The target is a chemotaxis phosphatase CheX-like domain-containing protein from Pseudomonadota.

Target sequence: MLSQSAKDGFELLLTQSLKSSLAPSGVEAQISTPPDMSDFPEKQMVVLTVSSYLFRLMVMFYFTPNAATRNHFARLNNIDEAEMSEQSFMDAIAESGNLCCGILNRDLGNFFPHIGMSTPNVIDKNCAAYLQKLNCQHVRHFAVDMDGSPRFHVSLCVSAYADIDFSVSAEELGSDTGELELF

Starting minibinder sequence: GKSDVELLLELAFEIAREVKGGELTKEEEKAIVLLLAAMNHTAAEKKKQSTPEEYREYVKKEVEEFLKFVAQ

The two are predicted to dock like this:
């Protein structure tokens, strides 16, 4: 069974990870929680999992390979947009997903042993129509807004294989003493 | 060569066609792709611990069960 405290903890850690992975230096990200995906216009998504024998988190980063998105990732990576090939653009999106889920994995390591992470899978966003068939006890959707960038959408799907209960404290949300060594 | 994920996808489609008795619709293909994205890490671990026959049976069970939910 997945406790409310655990649901809140997964959401909060993901929210922090999104801010750290998607926001360019000096840019504040505002995150809201849409009730469903019906207004998500993106055509593709990067899917990663963060899992152990106790649970699976499936994280879906939606994107459309358009000029506004390309501009954002060029800014995020300090690359001249004109120099960013289609392959470099796709790599940058996948690497942001890897960074986000890597931070999430590390932070969850304070509560659970033996957590692994998948490689990114880039697939059609319409595949997410079957999300509710994946034995998920908790599904949440996020919208990420940053000045000068398009809105990004993300979904979290939590599957529990055992009773899961943990709590995230304010100290673990980025306190000086609890901060992980990031590069 | 084909990656482990590509091989898993080909196997899953083969099994799904056998279970259905015909070609998959595009919607059924999307459902299978989502399933495999969700099971990718677990399937990789299972493959390390299994004979080829045991691994194929694991994938078959996952695909069969998932297709029942999709058909509902």
């Amino acid at each position: 069974m997945l406790s409310q405290s655990a649901k809140d903890g997964f959401e909060l850690l993901l929210t922090q990870s999104l801010k750290s992975s998607l926001a360019p230096s000096g840019v504040e990200a505002q995150i809201s929680t849409p009730p469903d995906m019906s207004d998500f216009p993106e055509k593709q998504m990067v899917v990663l999992t963060v899992s152990s024998y106790l649970f699976r988190l499936m994280v879906m980063f939606y994107f459309t390979p358009n000029a506004a998105t390309r501009n954002h990732f060029a800014r995020l990576n300090n690359i001249d947009e004109a120099e960013m090939s289609e392959q470099s653009f796709m790599d940058a999106i996948a690497e942001s997903g890897n960074l986000c889920c890597g931070i999430l994995n590390r932070d969850l390591g304070n509560f659970f042993p033996h957590i692994g992470m998948s490689t990114p899978n880039v697939i059609d966003k319409n595949c997410a129509a079957y999300l509710q068939k994946l034995n998920c006890q908790h599904v949440r959707h996020f919208a990420v807004d940053m000045d000068g960038s398009p809105r990004f959408h993300v979904s979290l799907c939590v599957s529990a294989y055992a009773d899961i209960d943990f709590s995230v404290s304010a100290e673990e949300l980025g306190s000086d003493t609890g901060e992980l060594e990031l590069f | 060569g084909k990656s482990d994920v590509e091989l898993l996808l080909e196997l899953a489609f083969e099994i799904a066609r056998e279970v259905k008795g015909g070609e998959l619709t595009k919607e059924e293909e999307k459902a299978i792709v989502l399933l495999l994205a969700a099971m990718n890490h677990t399937a990789a671990e299972k493959k390390k611990q299994s004979t080829p026959e045991e691994y194929r049976e694991y994938v078959k069970k996952e695909v069969e069960e998932f297709l029942k939910f999709v058909a509902q």

All structures and binding effects described here come from computation, not from measurement.

## Trial 1

What does K30->Y do in the binder's second helix, where lysine rests against target C127?

Predicted affinity is higher, and this variant becomes the running best. Y30 keeps C127, adds target D124, N126 and Y130, and hydrogen-bonds to N126. Its broad ring probably covers this patch better than a flexible lysine.

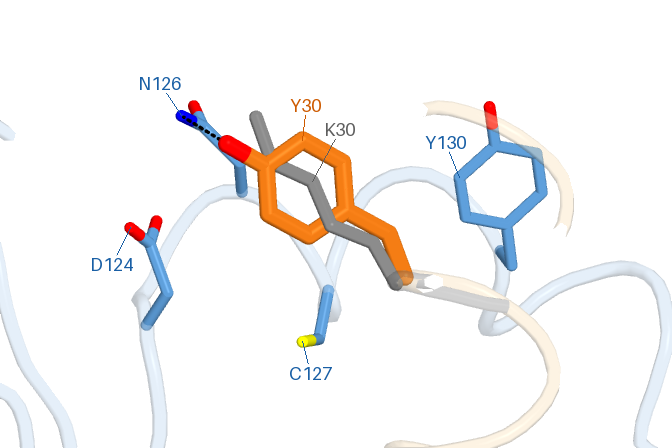
K30->Y beside target D124, N126, C127 and Y130, with the old side chain gray, the new one orange and target residues blue. Here and below, any dashes link polar atoms that lie close in one sampled model; the text counts only contacts that most of the models share.

## Trial 2

How does L34->F fare in helix 2, where leucine nestles among target M58, C127, Y130, L131 and L134?

The mutation is predicted to be deleterious, so L34 stays. Phenylalanine keeps those partners and also reaches target M45, M60 and A128. The extra contacts bring no benefit, perhaps because the rigid ring fits this hydrophobic pocket less comfortably.

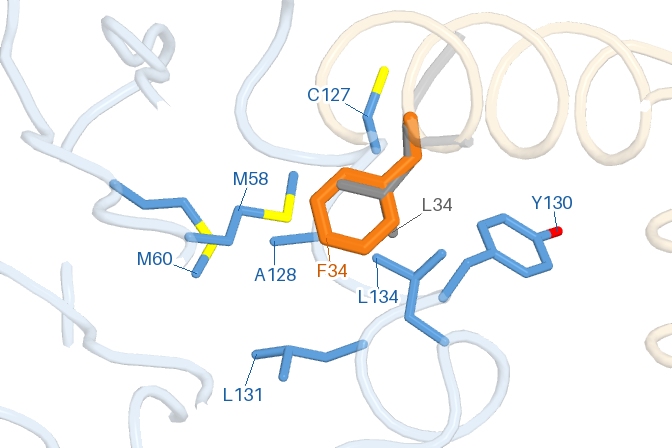
L34->F among target M58, M60, C127, A128, Y130, L131 and L134.

## Trial 3

What if L34->Y in that pocket comes with A38->V, a turn along the helix, where alanine touches target M58 and L134?

By the model, this variant is far less likely to bind than the running best, and it is dropped. It has no reliable placement on the target. Both mutations add bulk and may crowd the interface, but their effects cannot be separated.

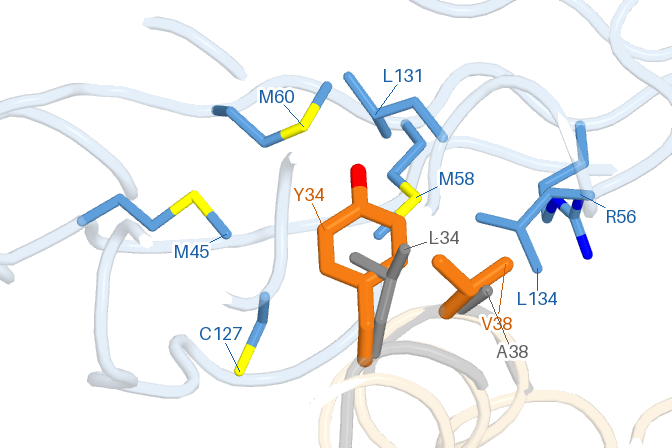
L34->Y and A38->V laid onto the earlier pose, near target M58, C127, L131 and L134.

## Trial 4

What comes of pairing N40->Y with F66->P, when N40 in helix 2 only brushes target S118, T119 and N121, and F66 in helix 3 lies against target K133 and L134?

Predicted affinity is much lower, and neither is kept. Neither new residue holds a steady contact, binder A38 loses target L134, and binder H41 loses target S118. Proline may disrupt helix 3, though the tyrosine could share the blame.

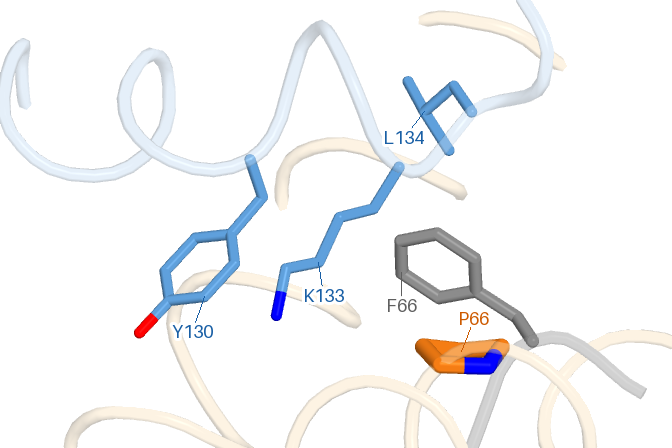
F66->P beside target Y130, K133 and L134.

## Trial 5

How does helix 2 take L35->F and A38->P, where L35 grazes target L134 and A38 meets target M58 and L134?

The pair is predicted to be highly damaging and is set aside. The model cannot settle on a bound arrangement. Proline lacks the backbone hydrogen-bond donor a helix relies on, making it a plausible cause, but it is not tested alone.

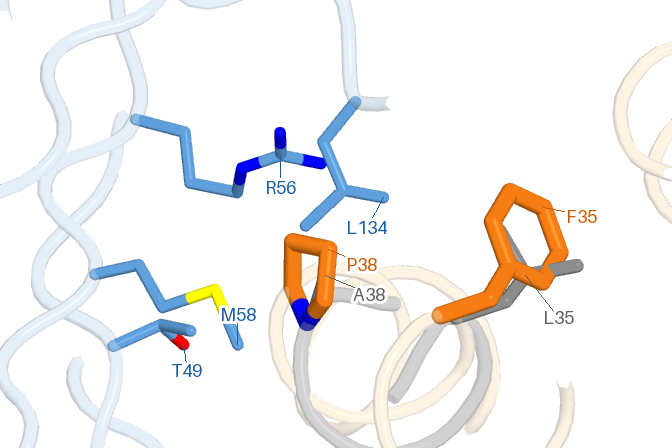
L35->F and A38->P laid onto the earlier pose, near target T49, R56, M58 and L134.

## Trial 6

What about L34->M in the pocket around target M58 and L131, together with H41->D, where the helix 2 histidine touches target S118?

Binding becomes far less likely, by the model, so L34 and H41 remain. No dependable complex emerges to show why. Methionine's flexibility, aspartate's negative charge or both could be responsible.

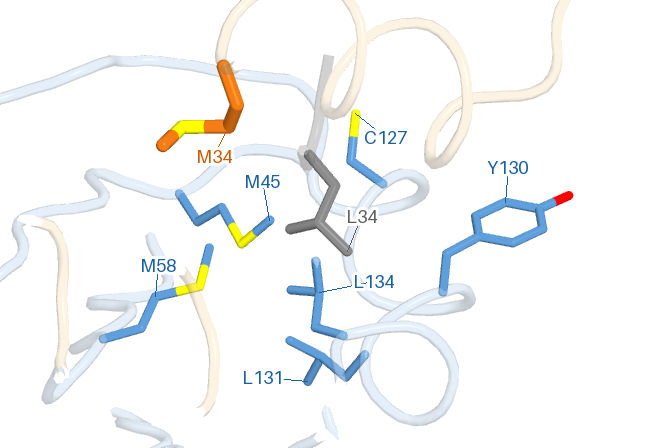
L34->M laid onto the earlier pose, among target M45, M58, C127, Y130, L131 and L134.

## Trial 7

What happens with Y30->L and F66->D, which replace one ring on target D124, N126, C127 and Y130 and another on target K133 and L134?

Predicted affinity is lower, and both rings stay. L30 keeps the same neighbors but loses the hydrogen bond to N126, while D66 gives up L134 and forms a salt bridge with K133. The charge pair apparently cannot offset the combined losses.

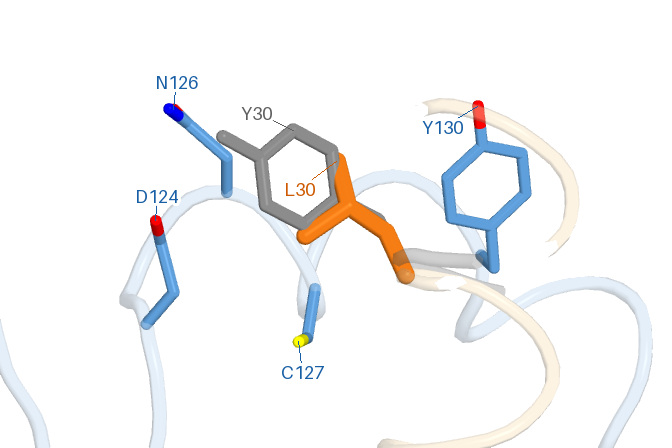
Y30->L beside target D124, N126, C127 and Y130.

## Trial 8

How do Y30->N and F66->N fare at those same sites, by target N126 and K133 respectively?

Together they are predicted to be strongly deleterious, leaving the running best unchanged. The binder's position is too uncertain to read contacts from. Small, polar asparagines probably cannot replace the surface the rings cover, though each mutation's share is unknown.

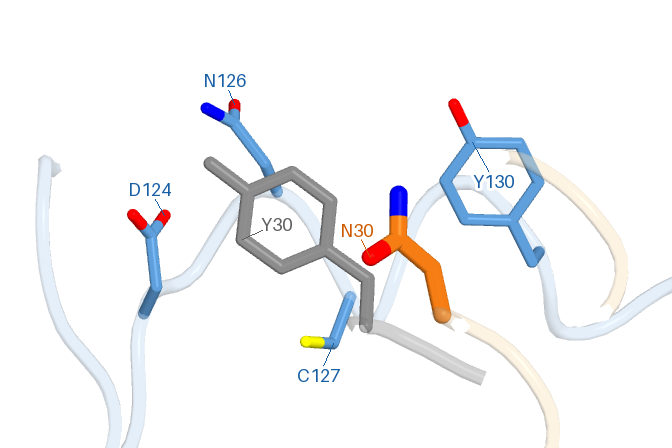
Y30->N with target D124, N126, C127 and Y130.

## Trial 9

What does A38->K do alone, where alanine's methyl group meets target M58 and L134?

Predicted affinity is far lower, so A38 is retained. The model finds no convincing way to seat the binder. A long, charged side chain probably suits neither the tight space nor its hydrophobic lining, consistent with the variants carrying valine or proline here.

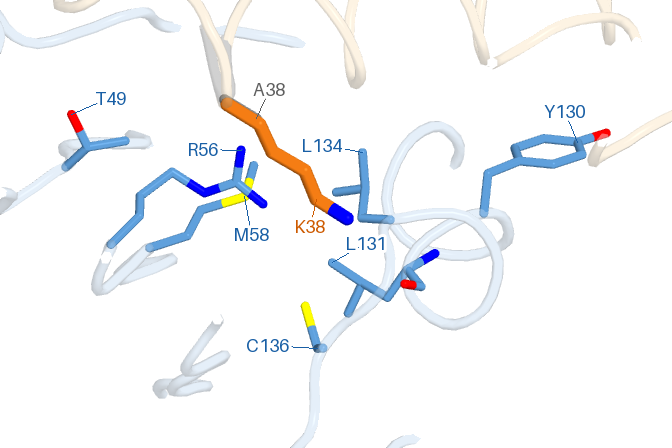
A38->K laid onto the earlier pose, near target T49, R56, M58 and L134.

## Trial 10

What follows from E27->S, early in helix 2, where glutamate only skims target Y130?

The variant is less likely to bind, by the model, and is not kept. S27 hydrogen-bonds to the backbone of target V122, but the binder sits differently. That bond seems to belong to a less favorable arrangement overall.

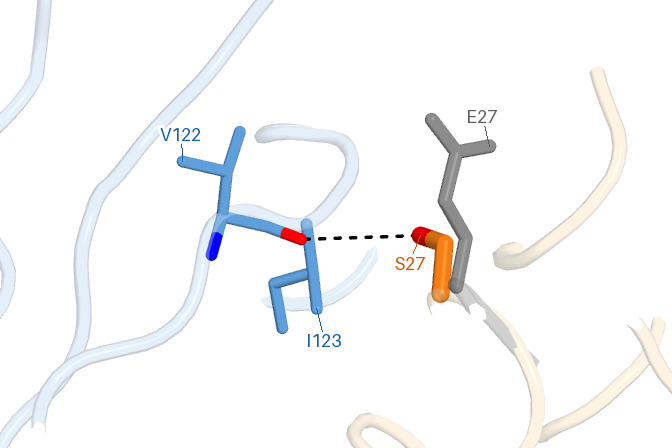
E27->S near target V122 and I123, with the old binder laid onto the new pose.

## Trial 11

How does L34->K play out among leucine's target partners M58, C127, Y130, L131 and L134?

It is predicted to be severely damaging, and leucine stays. No trustworthy bound structure results. The likely cost is burying a charge in a largely nonpolar pocket.

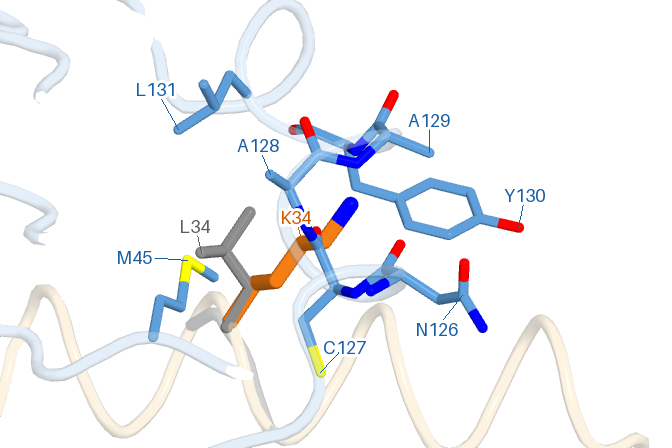
L34->K laid onto the earlier pose, near target M45, C127, Y130 and L131.

## Trial 12

What is the effect of F69->A in helix 3, where phenylalanine leans on target K133 and makes a backbone hydrogen bond to it?

The mutation is predicted to be beneficial and joins Y30 in the running best. A69 keeps the hydrogen bond and sheds the packing contact. The contacts alone do not explain the gain, though a smaller residue may let the helix settle more easily.

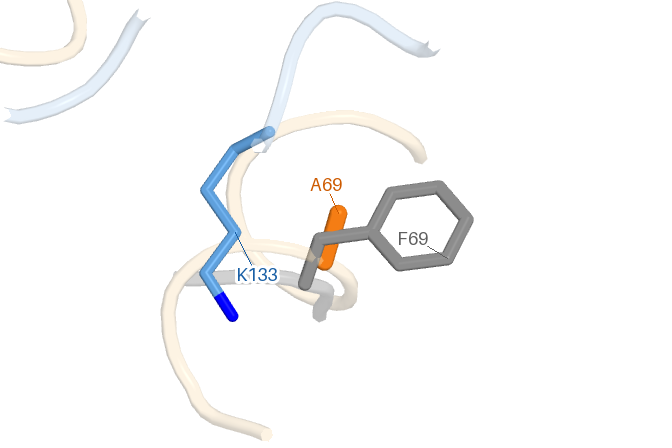
F69->A beside target K133.

## Trial 13

What does V5->E change in helix 1, where valine has only a glancing contact with target N121?

It is predicted to be about neutral, so V5 stays. E5 just brushes target T119, while binder N40 gains contact with target S118 and a hydrogen bond to N121. Position 5 seems peripheral, and the added contacts bring no clear advantage.

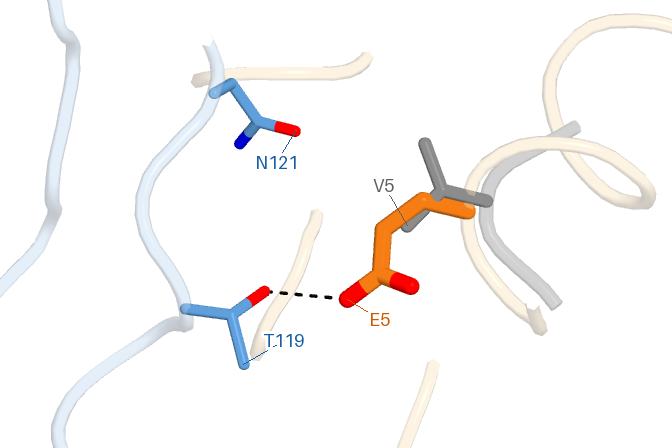
V5->E near target T119 and N121.

## Trial 14

How does the binder respond to F66->R, where the ring lies against target K133 and L134?

Predicted affinity is much lower, and F66 remains. Arginine hardly reaches either residue, and K133 loses binder V70 while gaining contact with binder A69. Lost hydrophobic packing and repulsion from K133 are likely causes, which would fit the milder decline of the variant carrying negatively charged D66.

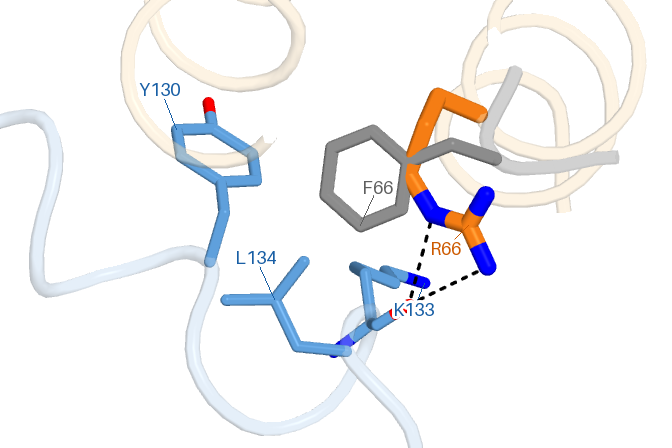
F66->R beside target Y130, K133 and L134.

## Trial 15

What about reversing a charge with E27->K, where glutamate lightly touches target Y130?

The swap is predicted to be tolerated, with little change, and is not carried forward. K27 rests more fully on Y130. Since either charge serves about equally, its sign probably matters little here, although both long side chains fare better than serine.

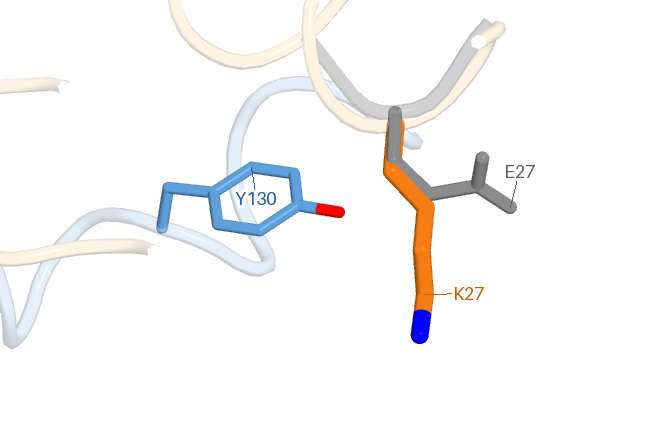
E27->K beside target Y130.

## Trial 16

What happens when A69->G removes the methyl group from a residue whose backbone hydrogen-bonds to target K133?

By the model, binding is less likely, so A69 is kept. The hydrogen bond survives, but neighboring binder V70 loses target Y130. Glycine probably loosens the end of helix 3, whereas alanine is both small and helix-favoring.

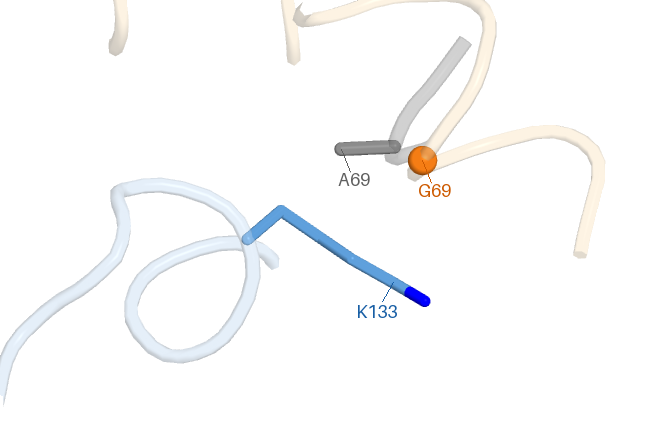
A69->G beside target K133.

## Trial 17

How do L9->K and V33->N fare, when L9 in helix 1 has no lasting target contact and V33 in helix 2 sits against target I123 and C127?

The pair is predicted to be advantageous, and both enter the running best. K9 also makes no steady contact, and N33 only grazes valine's partners. Binder A37 now reaches target N121, while binder N40 meets target S118 and hydrogen-bonds to the backbone of T119. Helix 2 may sit better against that stretch, but neither mutation can be credited alone.

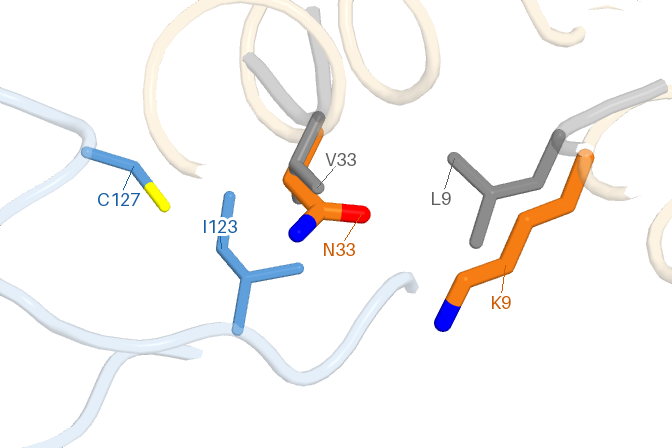
V33->N and L9->K, with target I123 and C127.

## Trial 18

What does A37->Q do in helix 2, where alanine faces the target strand residues V47 and N121?

Predicted affinity is lower, and A37 stays. Glutamine adds target I123 and a hydrogen bond to N121, but binder N40 loses its contact with target S118 and its hydrogen bonds to T119. The longer side chain may prop the helix away from that loop.

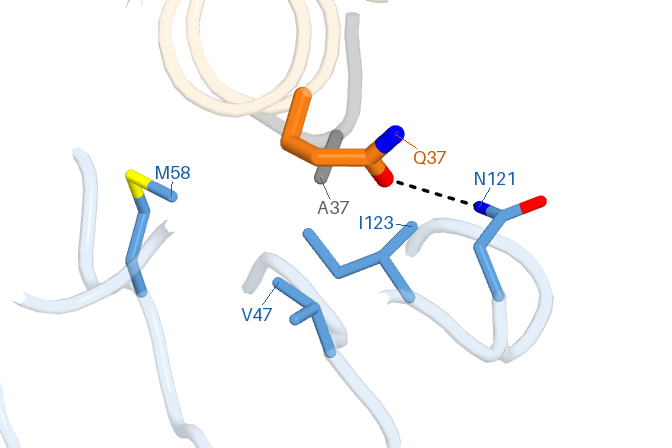
A37->Q among target V47, M58, N121 and I123.

## The overall best

Which design comes out ahead?

It carries L9->K, K30->Y, V33->N and F69->A. Its predicted affinity is far higher than the starting design's, and its interface is modelled with confidence.

Final sequence: GKSDVELLKELAFEIAREVKGGELTKEEEYAINLLLAAMNHTAAEKKKQSTPEEYREYVKKEVEEFLKAVAQ

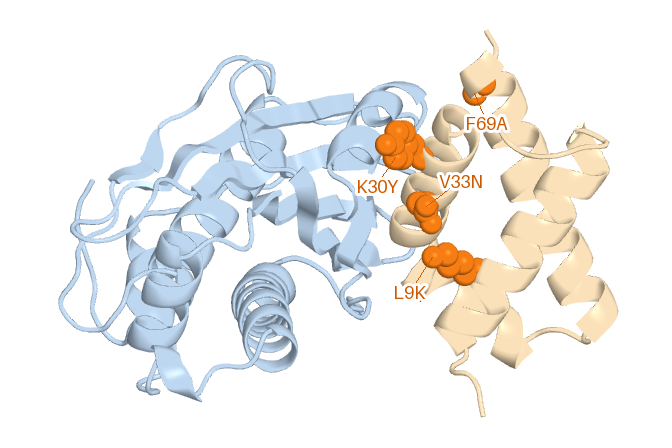
The whole final complex, with the target pale blue, the binder pale orange and side chains that differ from the start as orange spheres.

## What the predictions favor

What does this target want from a binder?

The predictions favor a closely fitting hydrophobic face on helix 2: leucine at 34 in the pocket of target M58, C127, Y130, L131 and L134, with small alanines at 37 and 38. At one end, tyrosine at 30 offers a ring and a hydrogen bond to target N126. At the other, binder N40 and H41 meet the target loop from G116 to T119, though neither is varied alone. Lysine at 9 and asparagine at 33 are favored as a pair.

On helix 3, the predictions favor phenylalanine at 66 against target K133 and L134, and alanine over phenylalanine or glycine at 69. They disfavor positive charge at 34, 38 or 66, aromatic rings at 34, longer side chains at 37 or 38, and probably proline within either contacting helix.